# Tuning a helical minibinder against single-stranded DNA-binding protein

A phenylalanine ends the chain of the target, single-stranded DNA-binding protein, offering an aromatic ring just beyond a pair of prolines. The starting design, a 63-residue minibinder with two helices, meets both this tail and the strands of the target's folded core. All structures and outcomes here are computational predictions, not measurements.

Target sequence: MAGETVITVVGNLTADPELRFTPSGAPVANFTIASTPRTFDRQSGEWKDGEALFMRCSIWRQAAESVADSLTKGTRVVATGRLKQRSFETKEGEKRTVVEMDVDEIGPSLRYATAKVTKASRGSGGGGGGYGGGGGQSEDPWGSAPAAGGGGGFSDEPPF

Starting binder: SPREKKMKQFRDYMAWLVEEFLKKYGGKASKKEIERFIKYLANQAKGYLAQNAEMIEIEEAEQ

Each round mutates the template, the best binder so far, and is judged against it. Mutations carry forward only when they yield a new template.

Round 1. Y13Q is strongly disfavored by the calculation. In helix 1, binder Y13 rests against target T14 and F54, whereas the glutamine variant cannot be placed reliably on the target. Glutamine can still form hydrogen bonds, so the likely loss is the broad packing surface of the ring.

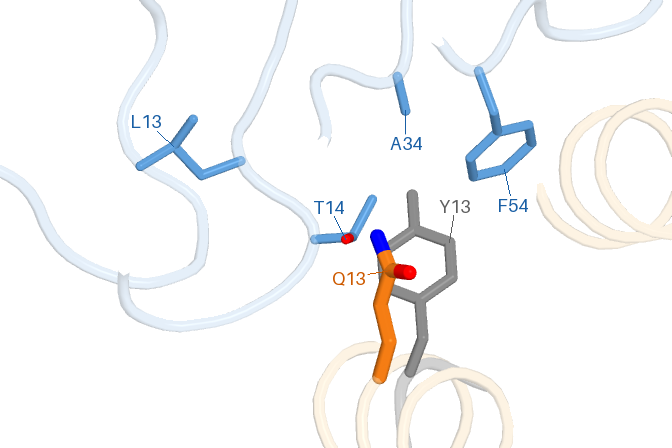
Y13Q laid onto the template's pose, with the old side chain gray, the new one orange and target L13, T14, A34 and F54 blue. Only one of the repeated predictions is pictured each time, with dashes for its possible hydrogen bonds; the text follows the consensus of the predictions, so the two can differ.

Round 2. With K24I, the modelled interface deteriorates sharply. Binder K24, in helix 1, lies against the target's terminal F160, and with isoleucine no dependable pose emerges. A long, flexible, positive side chain probably suits the acidic tail better than a branched hydrocarbon does.

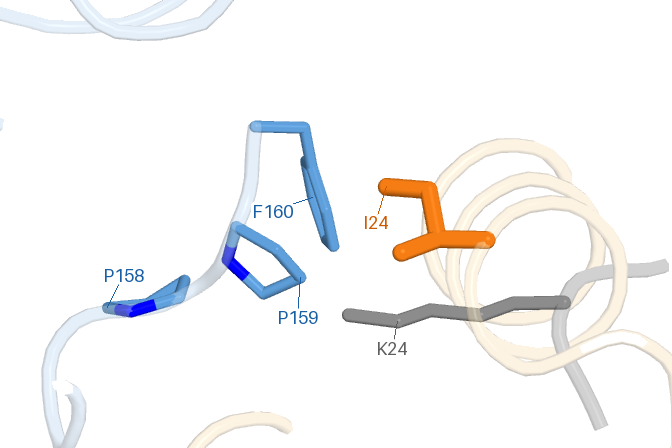
K24I beside target P158, P159 and F160.

Round 3. Y13H+E60V is heavily disfavored. Binder Y13 touches target T14 and F54 in the template, while binder E60, in helix 2, has no lasting partner. The variant finds no convincing placement. The smaller, more polar ring at position 13 is a plausible cause, but the mutations are not tested separately.

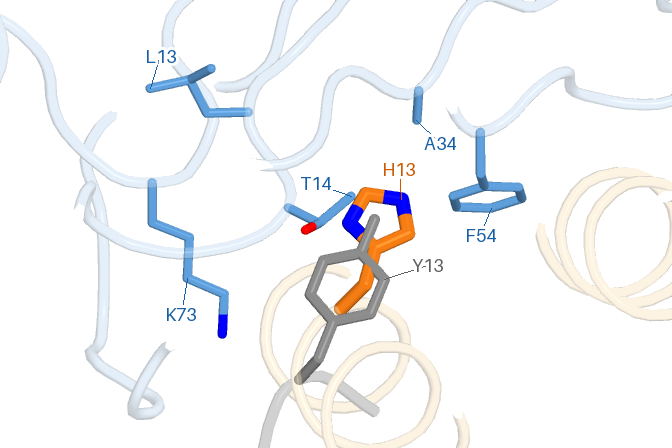
Y13H among target L13, T14, A34, F54 and K73.

Round 4. Y48M greatly improves the modelled interface and gives a new template. In helix 2, the tyrosine meets only target F54, while methionine reaches T14 too, perhaps because a flexible chain fits this surface better. Elsewhere, binder Q9 gains contact with target A15 and a hydrogen bond to E18, and binder K24 forms a salt bridge with target E157. Binder Y13 leaves target F54, and binder N43 leaves target D49 and G50.

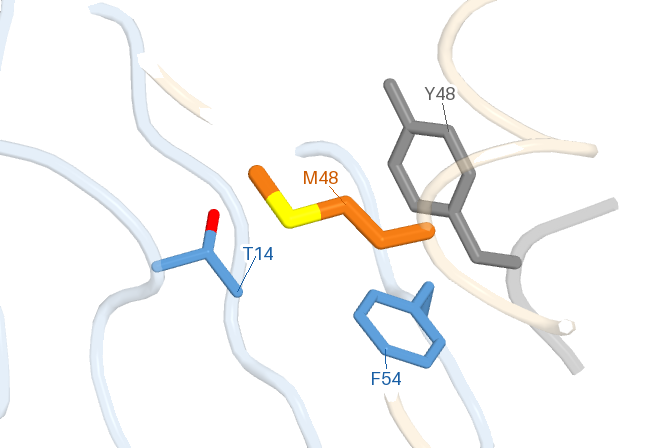
Y48M with target T14 and F54.

Round 5. M48V is neither favored nor disfavored, so methionine stays. Valine keeps target T14 but falls short of F54. Binder D12 picks up target K73, while binder N43 loses target E51 and A52. Contact with F54 from position 48 thus seems dispensable, and the previous gain may owe more to removing the bulky tyrosine.

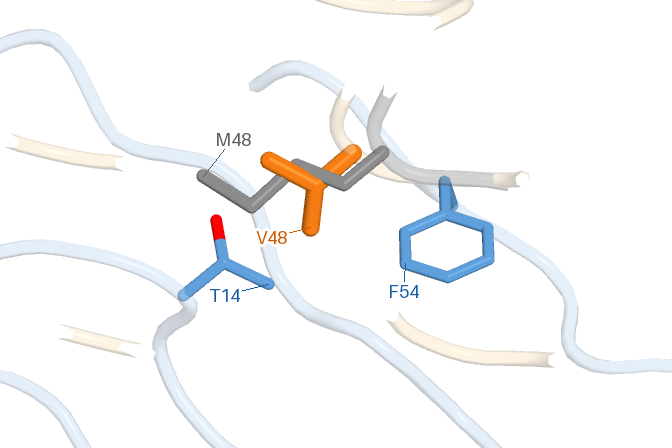
M48V with target T14 and F54.

Round 6. The calculation strongly disfavors Q63D. Neither residue at the binder's C-terminus holds a steady target contact, yet the pose shifts. Binder Q9 and K24 lose the contacts gained in round 4, and binder K6 approaches the like-charged target R56. Local contacts do not explain the shift.

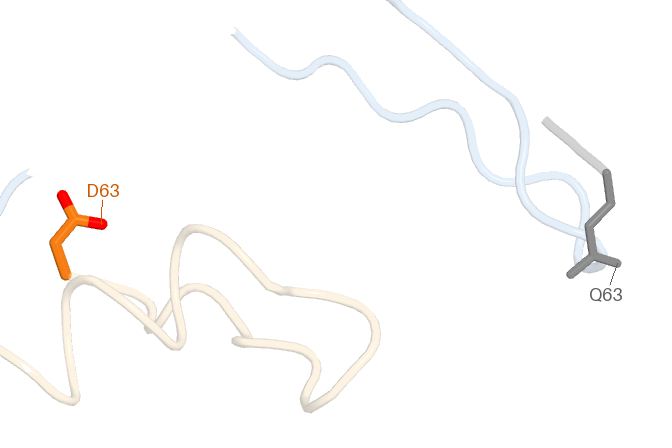
Q63D, with the old binder laid onto the new pose and no target residue near enough to draw.

Round 7. K24R leaves the modelled interface about as good as before and is not kept. Arginine preserves the salt bridge to target E157 and the contact with F160, adding a hydrogen bond to the backbone of P158. Either long, positive side chain appears to serve.

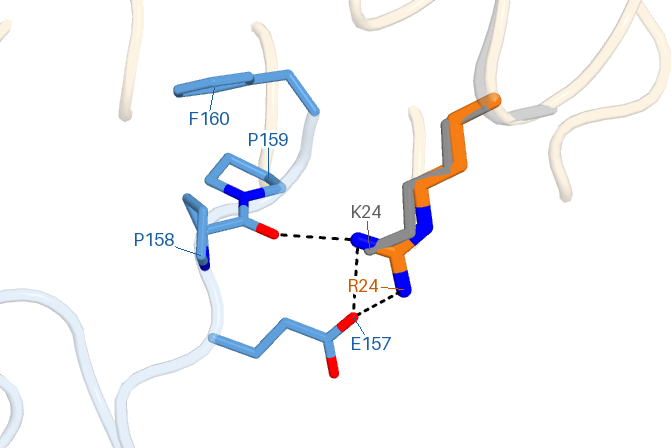
K24R beside target E157, P158, P159 and F160.

Round 8. K24N makes the modelled interface deteriorate badly. Asparagine loses the salt bridge to target E157 and only grazes F160. The pose shifts, and binder Q9 parts from target A15 and E18. Together with isoleucine and arginine, this suggests that position 24 needs length, positive charge or both, and that polarity alone is insufficient.

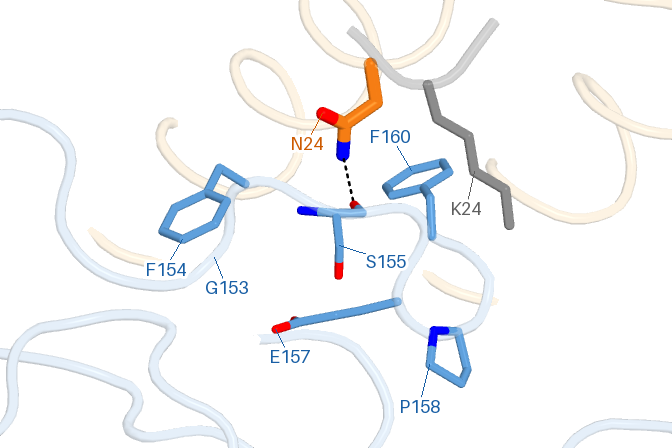
K24N near target F154, S155, E157, P158 and F160.

Round 9. E57Y is disfavored. Binder E57, in helix 2, touches target F88 and forms a salt bridge with R96. Tyrosine spreads across target F88, T90 and R96 but carries no charge. The added packing apparently fails to repay the lost ion pair, even though binder E54 now pairs with that arginine.

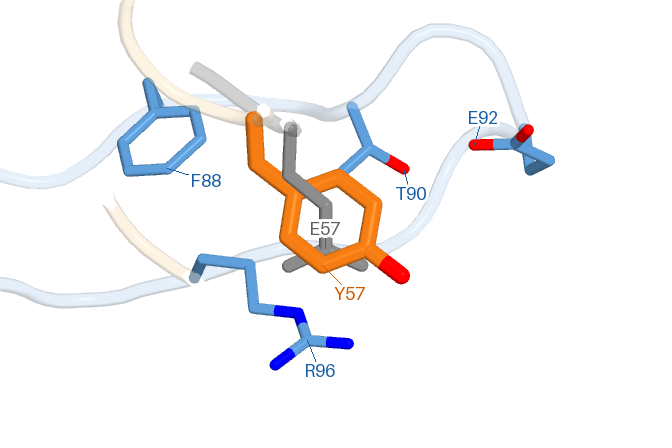
E57Y among target F88, T90, E92 and R96.

Round 10. Y13V is strongly disfavored. In this template binder Y13 leans on target T14, and the valine variant has no trustworthy pose. A small hydrophobic group does not rescue the position any more than a polar one, which points to a need for the large aromatic side chain.

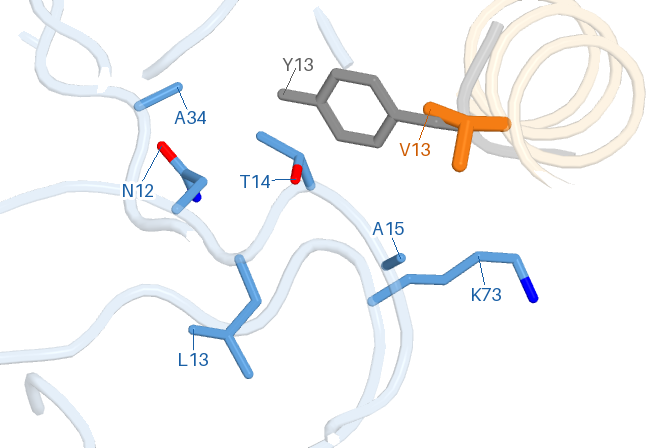
Y13V surrounded by target N12, L13, T14, A15, A34 and K73.

Round 11. Q51M makes no clear difference to the calculation, and the template stands. Binder Q51, in helix 2, lies against target F54 and R56. Methionine keeps both and adds T32, while binder R36 slips off target P158. Extra nonpolar contact alone seems to bring little here.

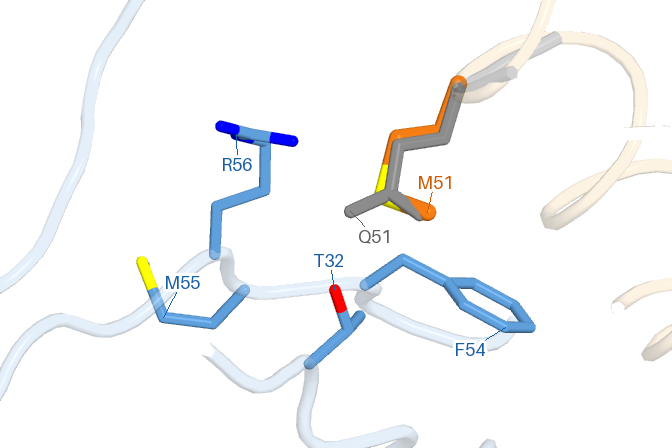
Q51M facing target T32, F54, M55 and R56.

Round 12. With D12E+E54V, the modelled interface deteriorates severely. Either acid at binder position 12 merely brushes target K73. Binder E54, in helix 2, contacts target V98 and forms a salt bridge with R56, whereas valine only skims F88 and V98. Binder A61 also loses target F88. The missing salt bridge is the likelier cause, although neither mutation is isolated.

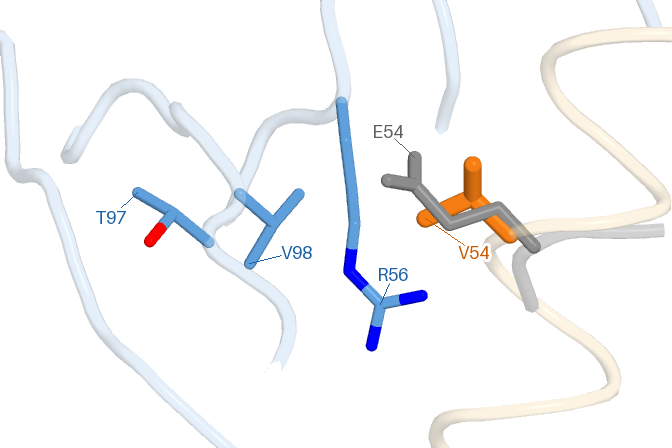
E54V near target R56, T97 and V98.

Round 13. Q51H is favored by the calculation and enters the template. Histidine retains target F54 and R56, and it both touches and hydrogen-bonds to T32. Methionine reaches the same residues without benefit, so the advantage plausibly comes from the hydrogen bond and the flat ring that presents it.

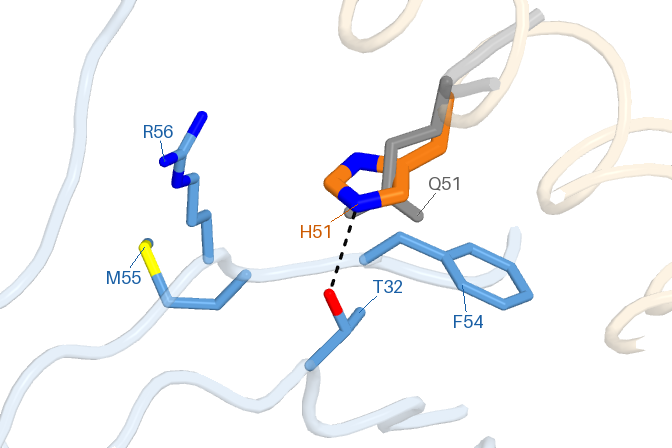
Q51H facing target T32, F54, M55 and R56.

Round 14. The calculation is indifferent to Y40I, which is not retained. Binder Y40, in helix 2, spans target T36 and F160. Isoleucine keeps only F160, while binder W16 gains target N12. A hydrophobic contact with the terminal ring may be all that this position needs.

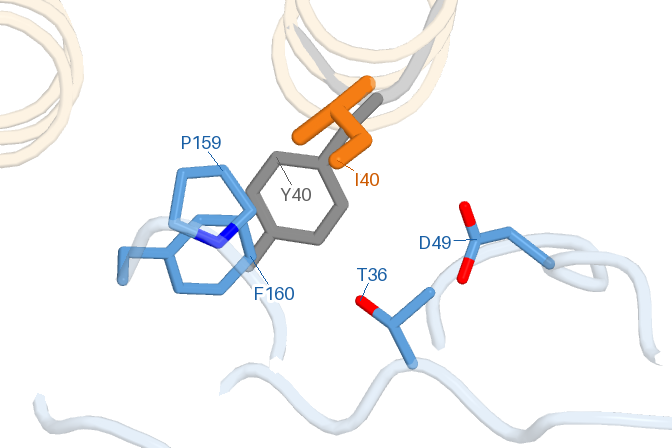
Y40I among target T36, D49, P159 and F160.

Round 15. After E20T the modelled interface holds level, and glutamate stays. In this template binder E20, in helix 1, lies against target W142, while the shorter threonine makes only glancing contact with P159 and F160. The tryptophan contact probably contributes little.

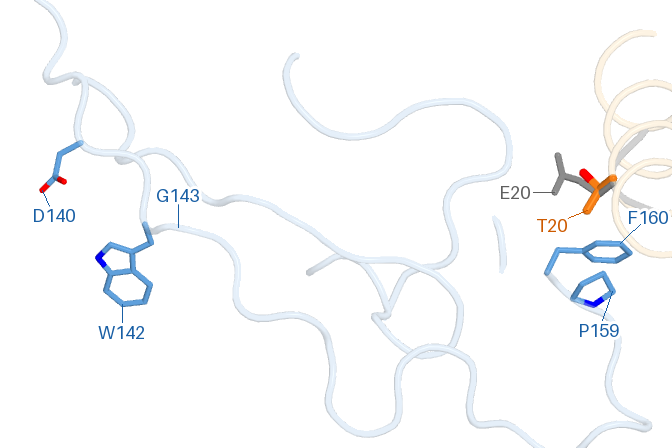
E20T with target D140, W142, G143, P159 and F160.

Round 16. Q9Y is about neutral in the calculation and is set aside. From helix 1, both glutamine and tyrosine touch target A15 and hydrogen-bond to E18, so the ring seems simply to do the same job. Elsewhere, binder K24 gains a hydrogen bond to the backbone of target P158, and binder E60 loses target K91.

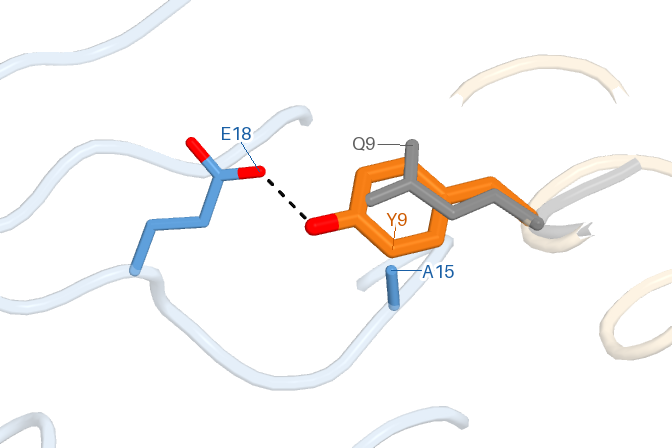
Q9Y beside target A15 and E18.

Round 17. The modelled interface improves with Q44N+I58M, and both helix 2 mutations join the template. Binder N44 keeps glutamine's hydrogen bond to target T36 and adds contact with F54. Binder M58 stays on target F88 but exchanges V98 for R86. Binder Y13 gains target A34 and binder M55 gains target V98, while salt bridges to target E46 and E51 lapse. Better packing along the strands may explain the gain, but neither mutation can be credited alone.

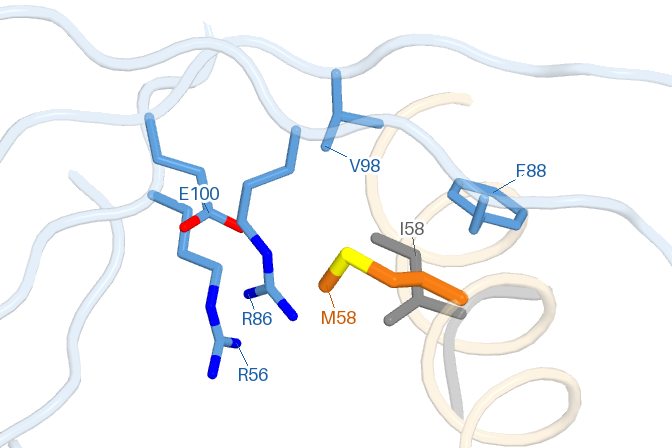
I58M among target R56, R86, F88, V98 and E100.

Round 18. Y25S neither improves nor worsens the modelled interface, and it is not adopted. Binder Y25, in helix 1, scarcely reaches target P159, and serine has no stable partner. The neighboring binder K24 moves onto target P159, giving up F160 and the E157 salt bridge. The identity of residue 24 therefore seems to matter more than any single contact it makes.

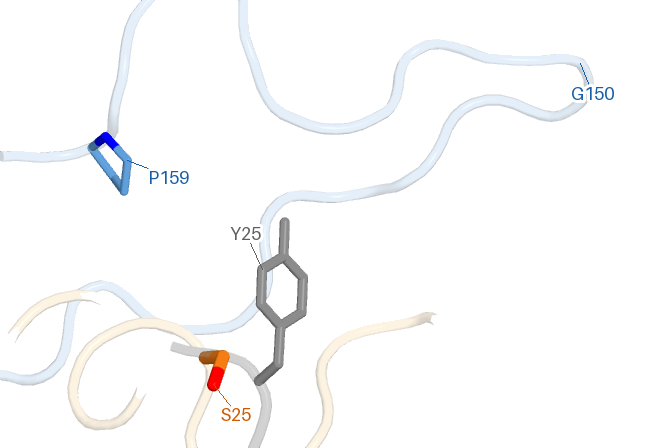
Y25S near target G150 and P159.

Round 19. R36H comes out roughly even with the template, which is unchanged. Binder R36, in helix 2, forms a salt bridge with target D49, hydrogen-bonds to the backbone of E157 and touches P159, but it sits near the positive target R38. Histidine keeps P159 and hydrogen-bonds to D49. Relief from repulsion may offset the lost attraction.

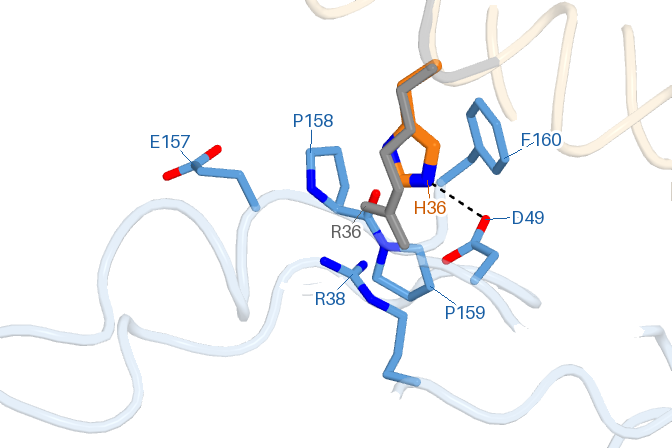
R36H among target R38, D49, E157, P158, P159 and F160.

The best design is the template from round 17, carrying Q44N+Y48M+Q51H+I58M. The calculation strongly favors it over the start and places it on the target with confidence.

Final binder: SPREKKMKQFRDYMAWLVEEFLKKYGGKASKKEIERFIKYLANNAKGMLAHNAEMIEMEEAEQ

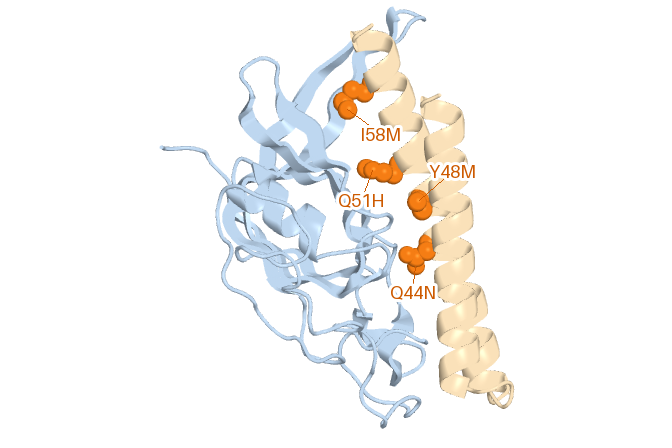
The whole final complex, with the target pale blue, the binder pale orange and the side chains that differ from the start as orange spheres.

Against this target, the predictions favor a binder that holds the tail while lying along the strands. On helix 1, they favor tyrosine at position 13, against target N12, T14 and A34, and lysine or arginine at 24, near target E157 and F160. Binder W16, L17 and Y40 supply further hydrophobic surface around the terminal ring.

On helix 2, they favor methionine or valine over tyrosine at 48, and a hydrogen-bonding histidine at 51, facing target T32. Binder N44 and M58 are favored as a pair. Glutamate at 57, and probably at 54, suits the basic patch formed by target R56 and R96.

Binder positions 9, 20, 25, 36 and 40 tolerate the substitutions tried. The changes to avoid, by these predictions, are a smaller side chain at 13, a shorter neutral one at 24, loss of the acids facing the target's arginines, and aspartate at the binder's C-terminus.